Tuning an antibody against a Pseudomonas DUF1654 protein

The target is a Pseudomonas protein containing a DUF1654 domain, and the sequence used here may represent just one domain. The site is a mostly helical surface with adjoining loops. The binder is an antibody Fv, made of heavy and light variable domains.

Target sequence: MRTSPSFSTTPPHTYERIGHRLRDLVSAPKAQRLQCVTVRRLKEEDPADWRRVINEIAGTAGVKVEDLGNEAYRIAWSDYCDY

Starting antibody: VH: QVQLVQSGAEVKKPGSSVKVSCKASGGTSYLGIVSWVRQAPGQGLEWMGWIDAYDGNTNYAQKFQGRVIITADESSNTAYMELNSLKSEDTAVYYCAKPSERFVTEYIFGRGVPLDIWGQGTMVTVSS VL: DIVLTQTPLSLPVSLGDQASISCRSSQSLLHSNGNTYLHWYLQKPGQSPKLLIYKASNRFSGVPDRFSGSGSGTDFTLKISRVEAEDLGVYFCSQNLVGSPVTFGAGTKLELK

Predicted complex (target, then binder):
Amino acid sequence: MRTSPSFSTTPPHTYERIGHRLRDLVSAPKAQRLQCVTVRRLKEEDPADWRRVINEIAGTAGVKVEDLGNEAYRIAWSDYCDY
Amino acid sequence: QVQLVQSGAEVKKPGSSVKVSCKASGGTSYLGIVSWVRQAPGQGLEWMGWIDAYDGNTNYAQKFQGRVIITADESSNTAYMELNSLKSEDTAVYYCAKPSERFVTEYIFGRGVPLDIWGQGTMVTVSS
Amino acid sequence: DIVLTQTPLSLPVSLGDQASISCRSSQSLLHSNGNTYLHWYLQKPGQSPKLLIYKASNRFSGVPDRFSGSGSGTDFTLKISRVEAEDLGVYFCSQNLVGSPVTFGAGTKLELK
Repeated sequence: MRTSPSFSTTPPHTYERIGHRLRDLVSAPKAQRLQCVTVRRLKEEDPADWRRVINEIAGTAGVKVEDLGNEAYRIAWSDYCDY
Repeated sequence: QVQLVQSGAEVKKPGSSVKVSCKASGGTSYLGIVSWVRQAPGQGLEWMGWIDAYDGNTNYAQKFQGRVIITADESSNTAYMELNSLKSEDTAVYYCAKPSERFVTEYIFGRGVPLDIWGQGTMVTVSS
Repeated sequence: DIVLTQTPLSLPVSLGDQASISCRSSQSLLHSNGNTYLHWYLQKPGQSPKLLIYKASNRFSGVPDRFSGSGSGTDFTLKISRVEAEDLGVYFCSQNLVGSPVTFGAGTKLELK
């Protein structure tokens, strides 16, 4: 288990890092076959940035987001991806 | 807001190389995907290639394959385009460009991302 | 490579005119996901290009509503309902359909008569 270096530190560029991580999850073969993925905020990811990314996805036509609680979401897309 | 600042103008001799830098600053200051586009005097736009700064993957236009090297240094938020074996027809303004964070959804779902942030351009003149 | 053909290459106008610029693609830019990967840029003299329209018809933030984009598949149009002096410059269409190199049209110069 990785320990955070301090109380207030989140890595720089957390918004963009969340984007990269979600791209990796969405592009995985299983997720592409199922057209959905379940994701959860990582401890080191800034909660505000996490909400920003999730809100952007949820506001996108062709993508559905279901809140599963505990900062976890099911993201589903029908033919939305270019992968 | 993120800004892209490019290195200054260069005058080069044929057969030499040029390396143009493109630094992201302001806002969240993240490179992401960076494209390089050039424009010869009085001509249109020509895409050269891109790099995904996250994983280092590149894609080059066929015309430049073997002559162009695009790299990124995440620690300095700087992308570089190196063009080798310069010829007089390589005289152009060289731009870097990237999508802003407003296109994060397009990035996540593998869609083609439009370029809404452009550097100021770097004039490269190749003459003997 | 996907070839984008713009017409006209030069479009002389008077201020207040309606302007229409065409971009035709050598192959469909419609992805199976329903999105069309055609974008429009304006480059004013001495400036970097700036994004006007993305995914065929979406006006980018801060772009006046006199600009509109339309079309699908292979045929696309950018319209300016009433040309203003700040609209003068060169308009480029561009495609970035996944699986193909990015390409640009040759440009359409919008200029005063």

Antibody residues carry the prefix H: or L: for the heavy or light chain, and target residues have none. Numbering runs sequentially along each chain. Every structure and effect here is a computer prediction, with no lab measurement behind it.

The site takes in helical residues from Tyr15 to Ser27 and from Arg52 to Ile57, along with loop residues such as His13, Thr60 and Val63. Each variant is built on, and compared with, the baseline, meaning the best design so far.

Consider H:p.Tyr30Lys, H:p.Tyr54Asp and L:p.His31Asn, which together are predicted to worsen binding greatly. In the baseline, H:Tyr30 in CDR-H1 and H:Tyr54 in CDR-H2 both rest against His20, and they hydrogen-bond to His20 and Asp24 respectively. L:His31 has no steady contact. The variant has no reliable pose. Swapping both rings for charges, one of them an acid near Asp24, is a plausible cause.

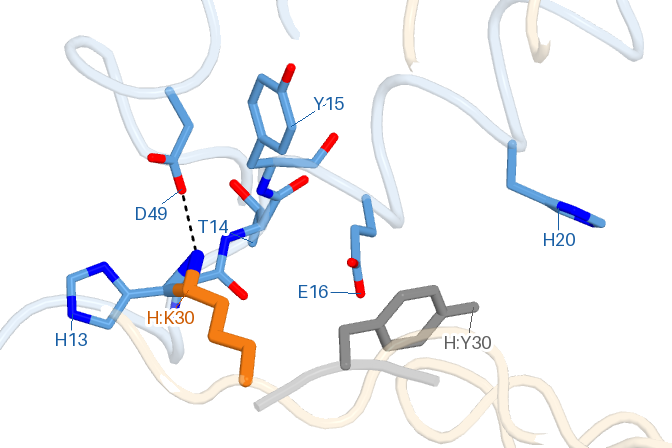
H:p.Tyr30Lys near His13, Glu16 and His20, with the old side chain gray, the new one orange and target residues blue. Dashes in these pictures mark polar contacts in a single prediction; the description keeps to bonds found in a majority of the models.

For this binder, H:p.Ile108Ser with L:p.Ser32Thr and L:p.Tyr37Phe severely hinders predicted binding. H:Ile108, in CDR-H3, nestles among Gly19, Leu22, Val26 and Ile57, while neither light-chain residue steadily touches the target. No convincing complex emerges. A small, polar serine would leave that greasy patch poorly covered, making it the leading suspect.

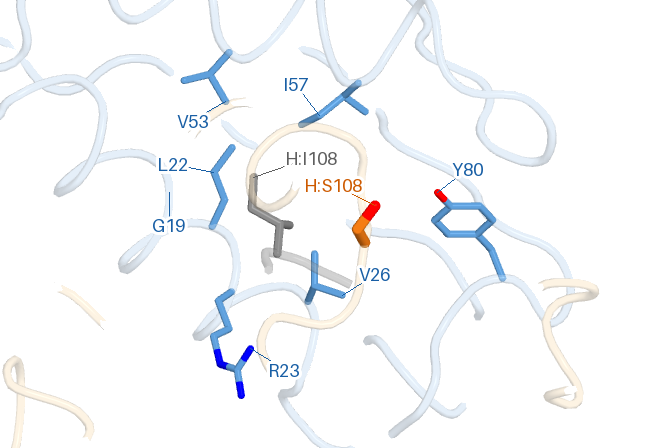
H:p.Ile108Ser overlaid on the baseline pose, with Gly19, Leu22, Val26 and Ile57.

The pair H:p.Ile108Asn and H:p.Arg111Lys is worth a look, because it sharply impairs modelled binding. H:Arg111 only grazes Thr60, and lysine preserves its charge. Asparagine is close to isoleucine in size, but brings a polar amide to a nonpolar patch. That seems the likelier reason the pose becomes uncertain.

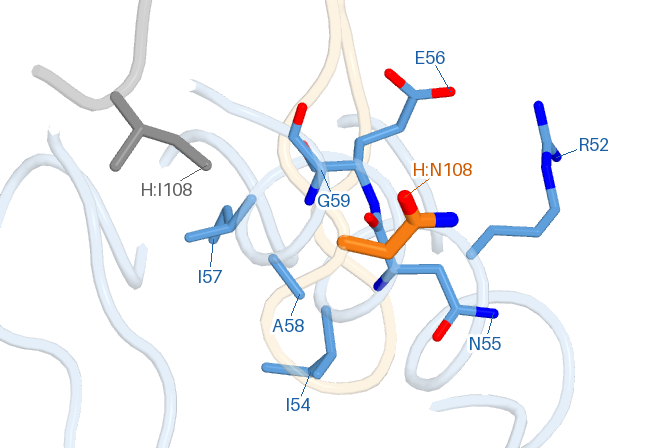
H:p.Ile108Asn overlaid on the baseline pose, near Glu56 and Ile57.

The variant combining H:p.Ser29Thr, H:p.Phe109Tyr and H:p.Arg111Ala is classed as strongly affinity-reducing in the prediction. H:Ser29 and H:Arg111 make only glancing contacts, whereas H:Phe109 sits against Val26, Ile57, Val63, Ile75 and Trp77. Tyrosine's hydroxyl may be unwelcome among these hydrophobic neighbours, but there is no dependable pose to inspect, and the other replacements could contribute.

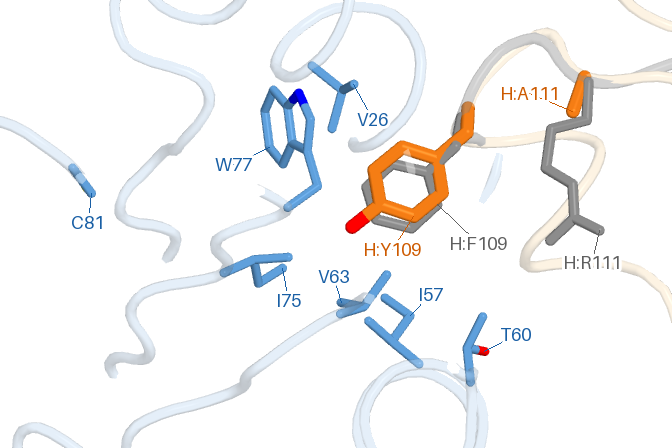
H:p.Phe109Tyr and H:p.Arg111Ala, with Val26, Ile57, Thr60, Val63 and Trp77.

With H:p.Val104Met in place, predicted binding rises. In CDR-H3, the valine touches Tyr15 and Glu56, while the methionine lies along Tyr15, Glu16 and Gly19. Glycine leaves a helix face open, and a longer nonpolar side chain probably covers it better. The gain comes even though H:Thr28 loses its hydrogen bond to Glu16 and H:Ile108 slips off Val26. This variant becomes the baseline.

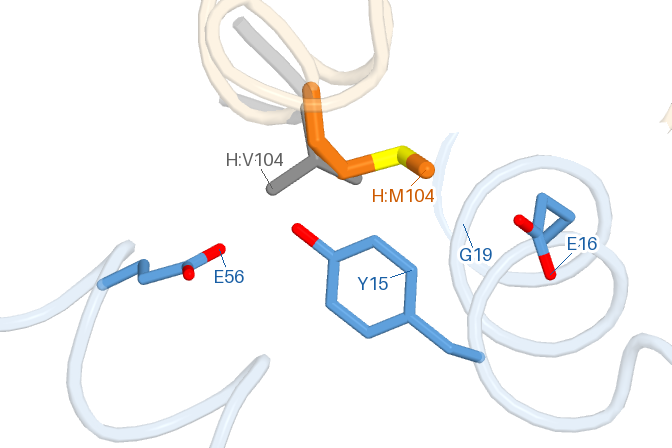
H:p.Val104Met, with Tyr15, Glu16, Gly19 and Glu56.

Consider H:p.Asp52Tyr with H:p.Glu101Pro, which is expected to worsen binding. H:Asp52 in CDR-H2 trades a salt bridge with Arg23 for packing against His20. At H:101 in CDR-H3, proline keeps the packing and backbone hydrogen bond with Tyr15, but gives up the salt bridge to Arg52. The lost charge pairs seem to outweigh both the new packing and the removal of an acid near Glu16.

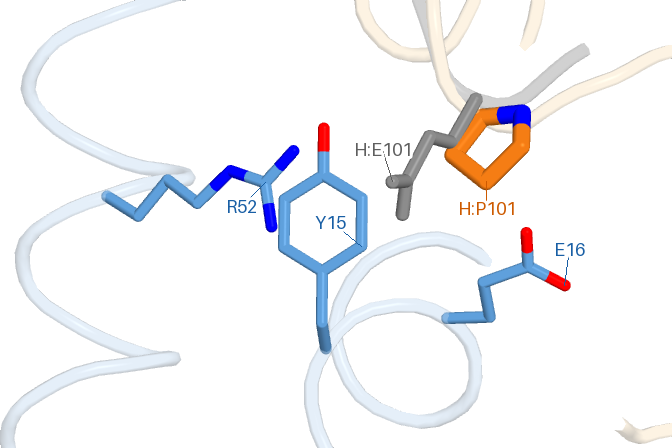
H:p.Glu101Pro, with Tyr15, Glu16 and Arg52.

For this binder, H:p.Ile33Val with H:p.Glu101Gly greatly hinders computed binding. The shorter residue at H:33 in CDR-H1 loses a faint contact with Arg23. Glycine keeps the backbone bond to Tyr15, but loses both the packing against it and the Arg52 salt bridge. Together with the proline variant, this suggests that the glutamate side chain is useful, though neither tests it alone.

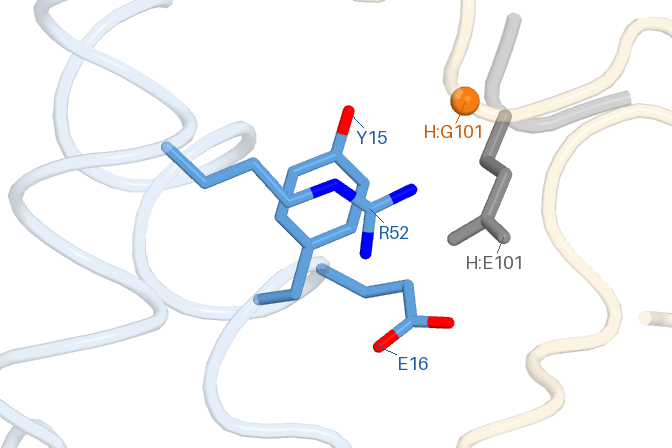
H:p.Glu101Gly, with Tyr15, Glu16 and Arg52.

H:p.Thr28Phe is worth a look, because it hardly moves predicted binding. This CDR-H1 position exchanges a backbone hydrogen bond to His13 for ring packing against the same residue, while H:Tyr107 loses touch with Gly19. The changes appear to cancel, and the threonine stays.

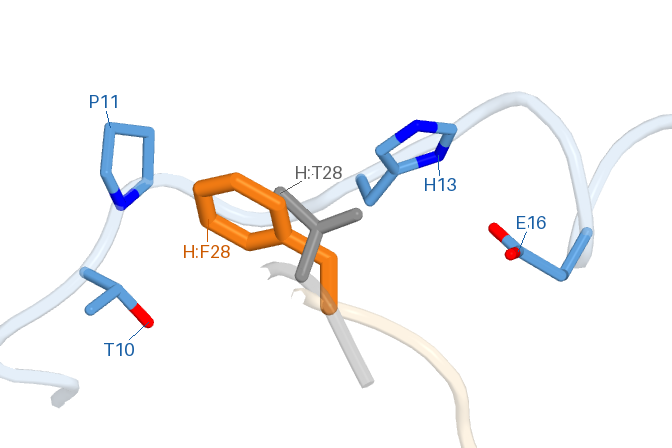
H:p.Thr28Phe, with Pro11, His13 and Glu16.

The replacement H:p.Ile108Tyr is classed as strongly affinity-reducing by the model. The isoleucine fits against Gly19, Leu22 and Ile57, and with tyrosine the antibody no longer finds a credible pose. This time the loss belongs to H:108 alone. Since smaller or similarly sized polar residues also fare badly, the patch probably needs a compact, wholly nonpolar side chain.

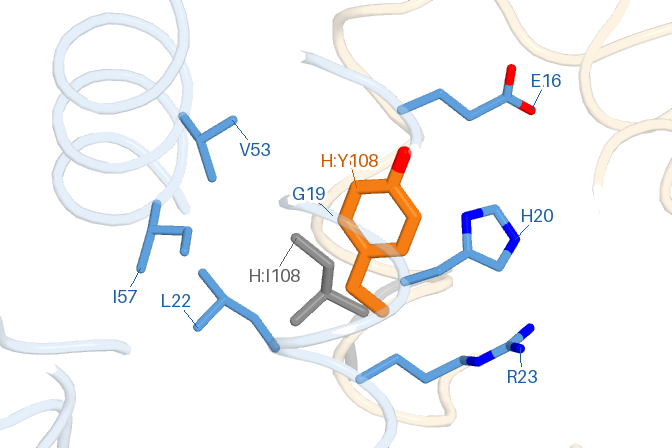
H:p.Ile108Tyr, with Gly19, Leu22, Val53 and Ile57.

With H:p.Gly110Lys in place, modelled binding stays level. The CDR-H3 glycine has no steady contact, whereas lysine leans against Arg23, and H:Tyr107 gains a backbone hydrogen bond to that arginine. Bringing positive charges together may offset the extra contact. The baseline is unchanged.

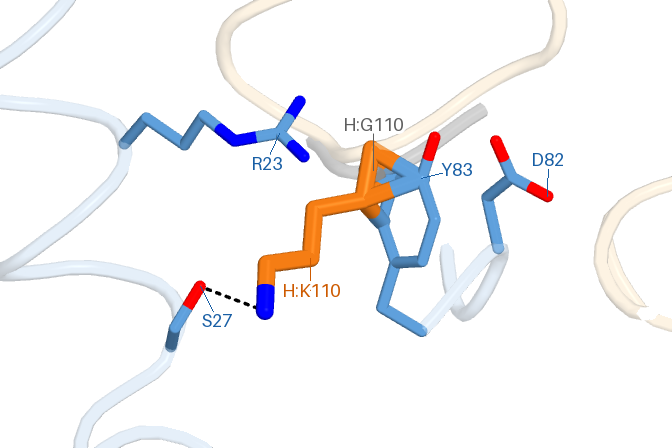
H:p.Gly110Lys, with Arg23, Ser27, Asp82 and Tyr83.

Consider H:p.Met104Leu with H:p.Phe109Leu, which is predicted to improve binding. H:Leu104 keeps methionine's partners. H:Leu109 rests on Thr60 and Val63, giving up most of phenylalanine's hydrophobic neighbours. Elsewhere, H:Tyr30 reaches Arg17, and H:Ile33 and H:Asp52 engage His20, while H:Tyr107 loses its Gly19 contact and its hydrogen bond to His20. These mixed shifts do not clearly explain the gain. Both leucines enter the baseline.

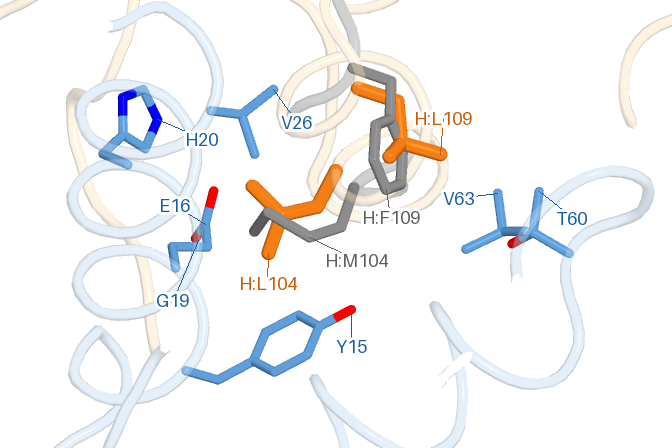
H:p.Phe109Leu and H:p.Met104Leu, with Tyr15, Glu16, Gly19, Thr60 and Val63.

For this binder, the combination of H:p.Asp52Gly, H:p.Tyr54Leu and H:p.Leu104Phe badly hinders predicted binding. Glycine drops the packing and hydrogen bond with His20. H:Leu54 still touches Arg17 and His20, but misses tyrosine's contacts with Arg21 and Asp24. H:Phe104 keeps leucine's partners, so the damage more likely lies in CDR-H2. New hydrogen bonds from H:Thr105 to Thr60 and from H:Tyr107 to His20 do not compensate.

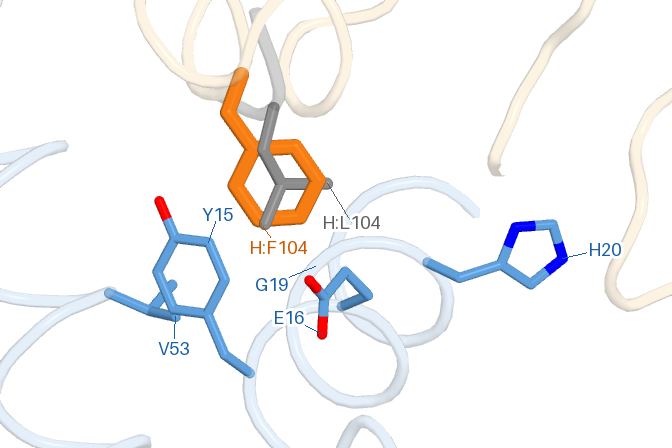
H:p.Leu104Phe, with Tyr15, Glu16, Gly19 and His20.

The set H:p.Ser29Gly, H:p.Leu104Phe and H:p.Gly110Leu is worth a look, because it improves computed binding. H:Gly29 only brushes His13, and H:Phe104 again covers Tyr15, Glu16 and Gly19, so the ring is evidently tolerated. Where glycine barely reaches Arg23, H:Leu110 spreads across Arg23, Val26 and Ser27, without the charge that lysine brings. H:Thr28 and H:Tyr30 also hydrogen-bond to Glu16 and His20 respectively, though some other CDR-H1 packing is lost. No replacement can claim the gain alone, and all three join the baseline.

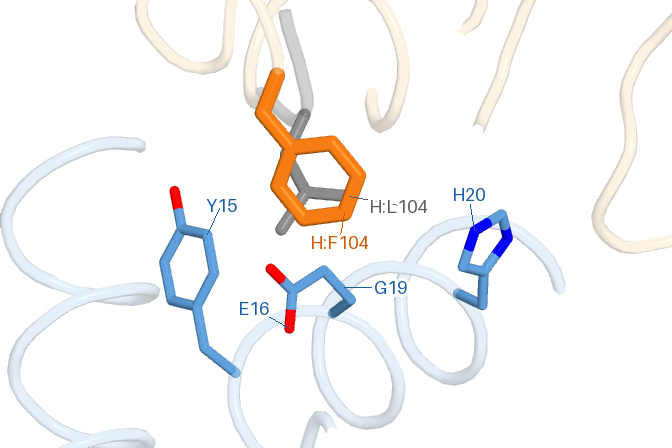
H:p.Leu104Phe, with Tyr15, Glu16, Gly19 and His20.

The variant pairing H:p.Ile108Asn with H:p.Leu109Arg is classed as strongly affinity-reducing in the prediction. The baseline has H:Ile108 against Gly19, Leu22, Arg23 and Ile57, and H:Leu109 against Thr60. Replacing them with an amide and a charge leaves no trustworthy pose, consistent with this stretch of the loop needing to stay hydrophobic.

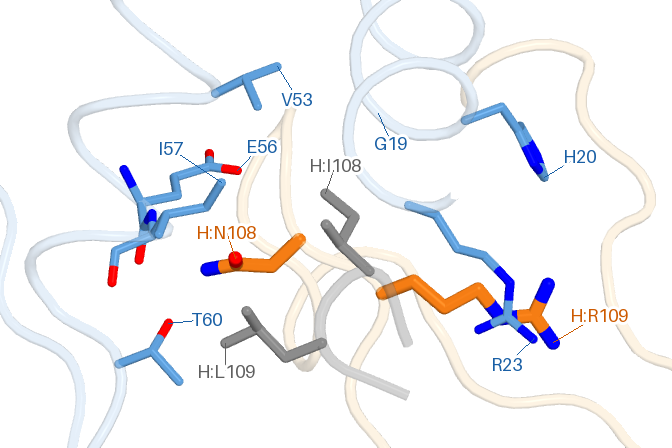
H:p.Leu109Arg and H:p.Ile108Asn overlaid on the baseline pose, with Gly19, Arg23, Ile57 and Thr60.

With H:p.Asp52Glu, H:p.Phe104Tyr and H:p.Glu106Ile in place, predicted binding falls steeply. In the baseline, H:Asp52 and H:Glu106 just skim His20 and Thr60 respectively, while H:Phe104 lies on the helix around Gly19. An added hydroxyl might disturb that fit, but the variant's pose is too uncertain to assign a cause.

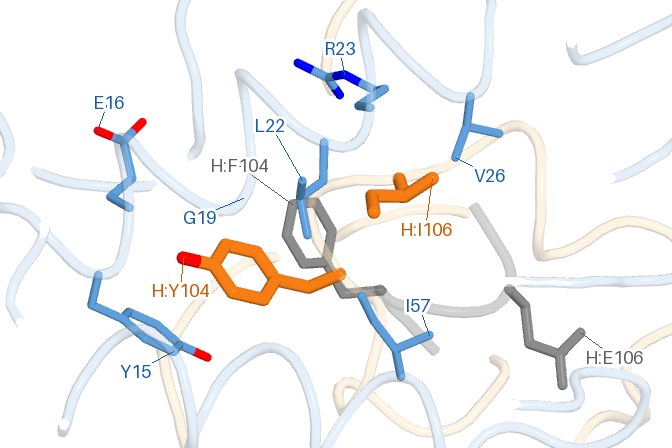
H:p.Phe104Tyr and H:p.Glu106Ile, with Tyr15, Glu16, Gly19 and Ile57.

The best design overall carries H:p.Ser29Gly, H:p.Val104Phe, H:p.Phe109Leu and H:p.Gly110Leu relative to the start. It is predicted to bind far better, with a confidently modelled interface.

Final antibody: VH: QVQLVQSGAEVKKPGSSVKVSCKASGGTGYLGIVSWVRQAPGQGLEWMGWIDAYDGNTNYAQKFQGRVIITADESSNTAYMELNSLKSEDTAVYYCAKPSERFFTEYILLRGVPLDIWGQGTMVTVSS VL: DIVLTQTPLSLPVSLGDQASISCRSSQSLLHSNGNTYLHWYLQKPGQSPKLLIYKASNRFSGVPDRFSGSGSGTDFTLKISRVEAEDLGVYFCSQNLVGSPVTFGAGTKLELK

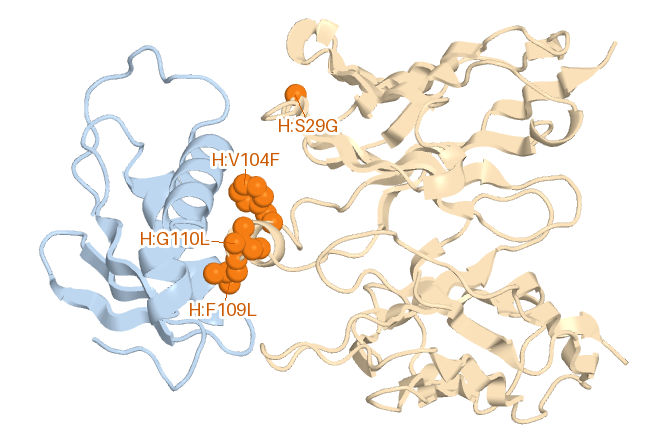
The final complex, with the target pale blue, the antibody pale orange and the side chains that differ from the start as orange spheres.

For this target, the predictions favor a hydrophobic CDR-H3 with polar contacts around it. The clearest preference is for isoleucine at H:108, against Gly19, Leu22 and Ile57. H:104 suits a nonpolar side chain larger than valine over Tyr15 and Gly19, and the best design has leucines at H:109 by Thr60 and at H:110 by Arg23 and Val26. Around these, the models favor keeping H:Glu101 paired with Arg52, and H:Tyr30, H:Asp52, H:Tyr54 and H:Tyr107 near His20. They argue against polar or bulky residues at H:108. More tentatively, since these were only tried alongside other replacements, they also disfavor tyrosine at H:104, tyrosine or arginine at H:109, and removing the acid at H:101.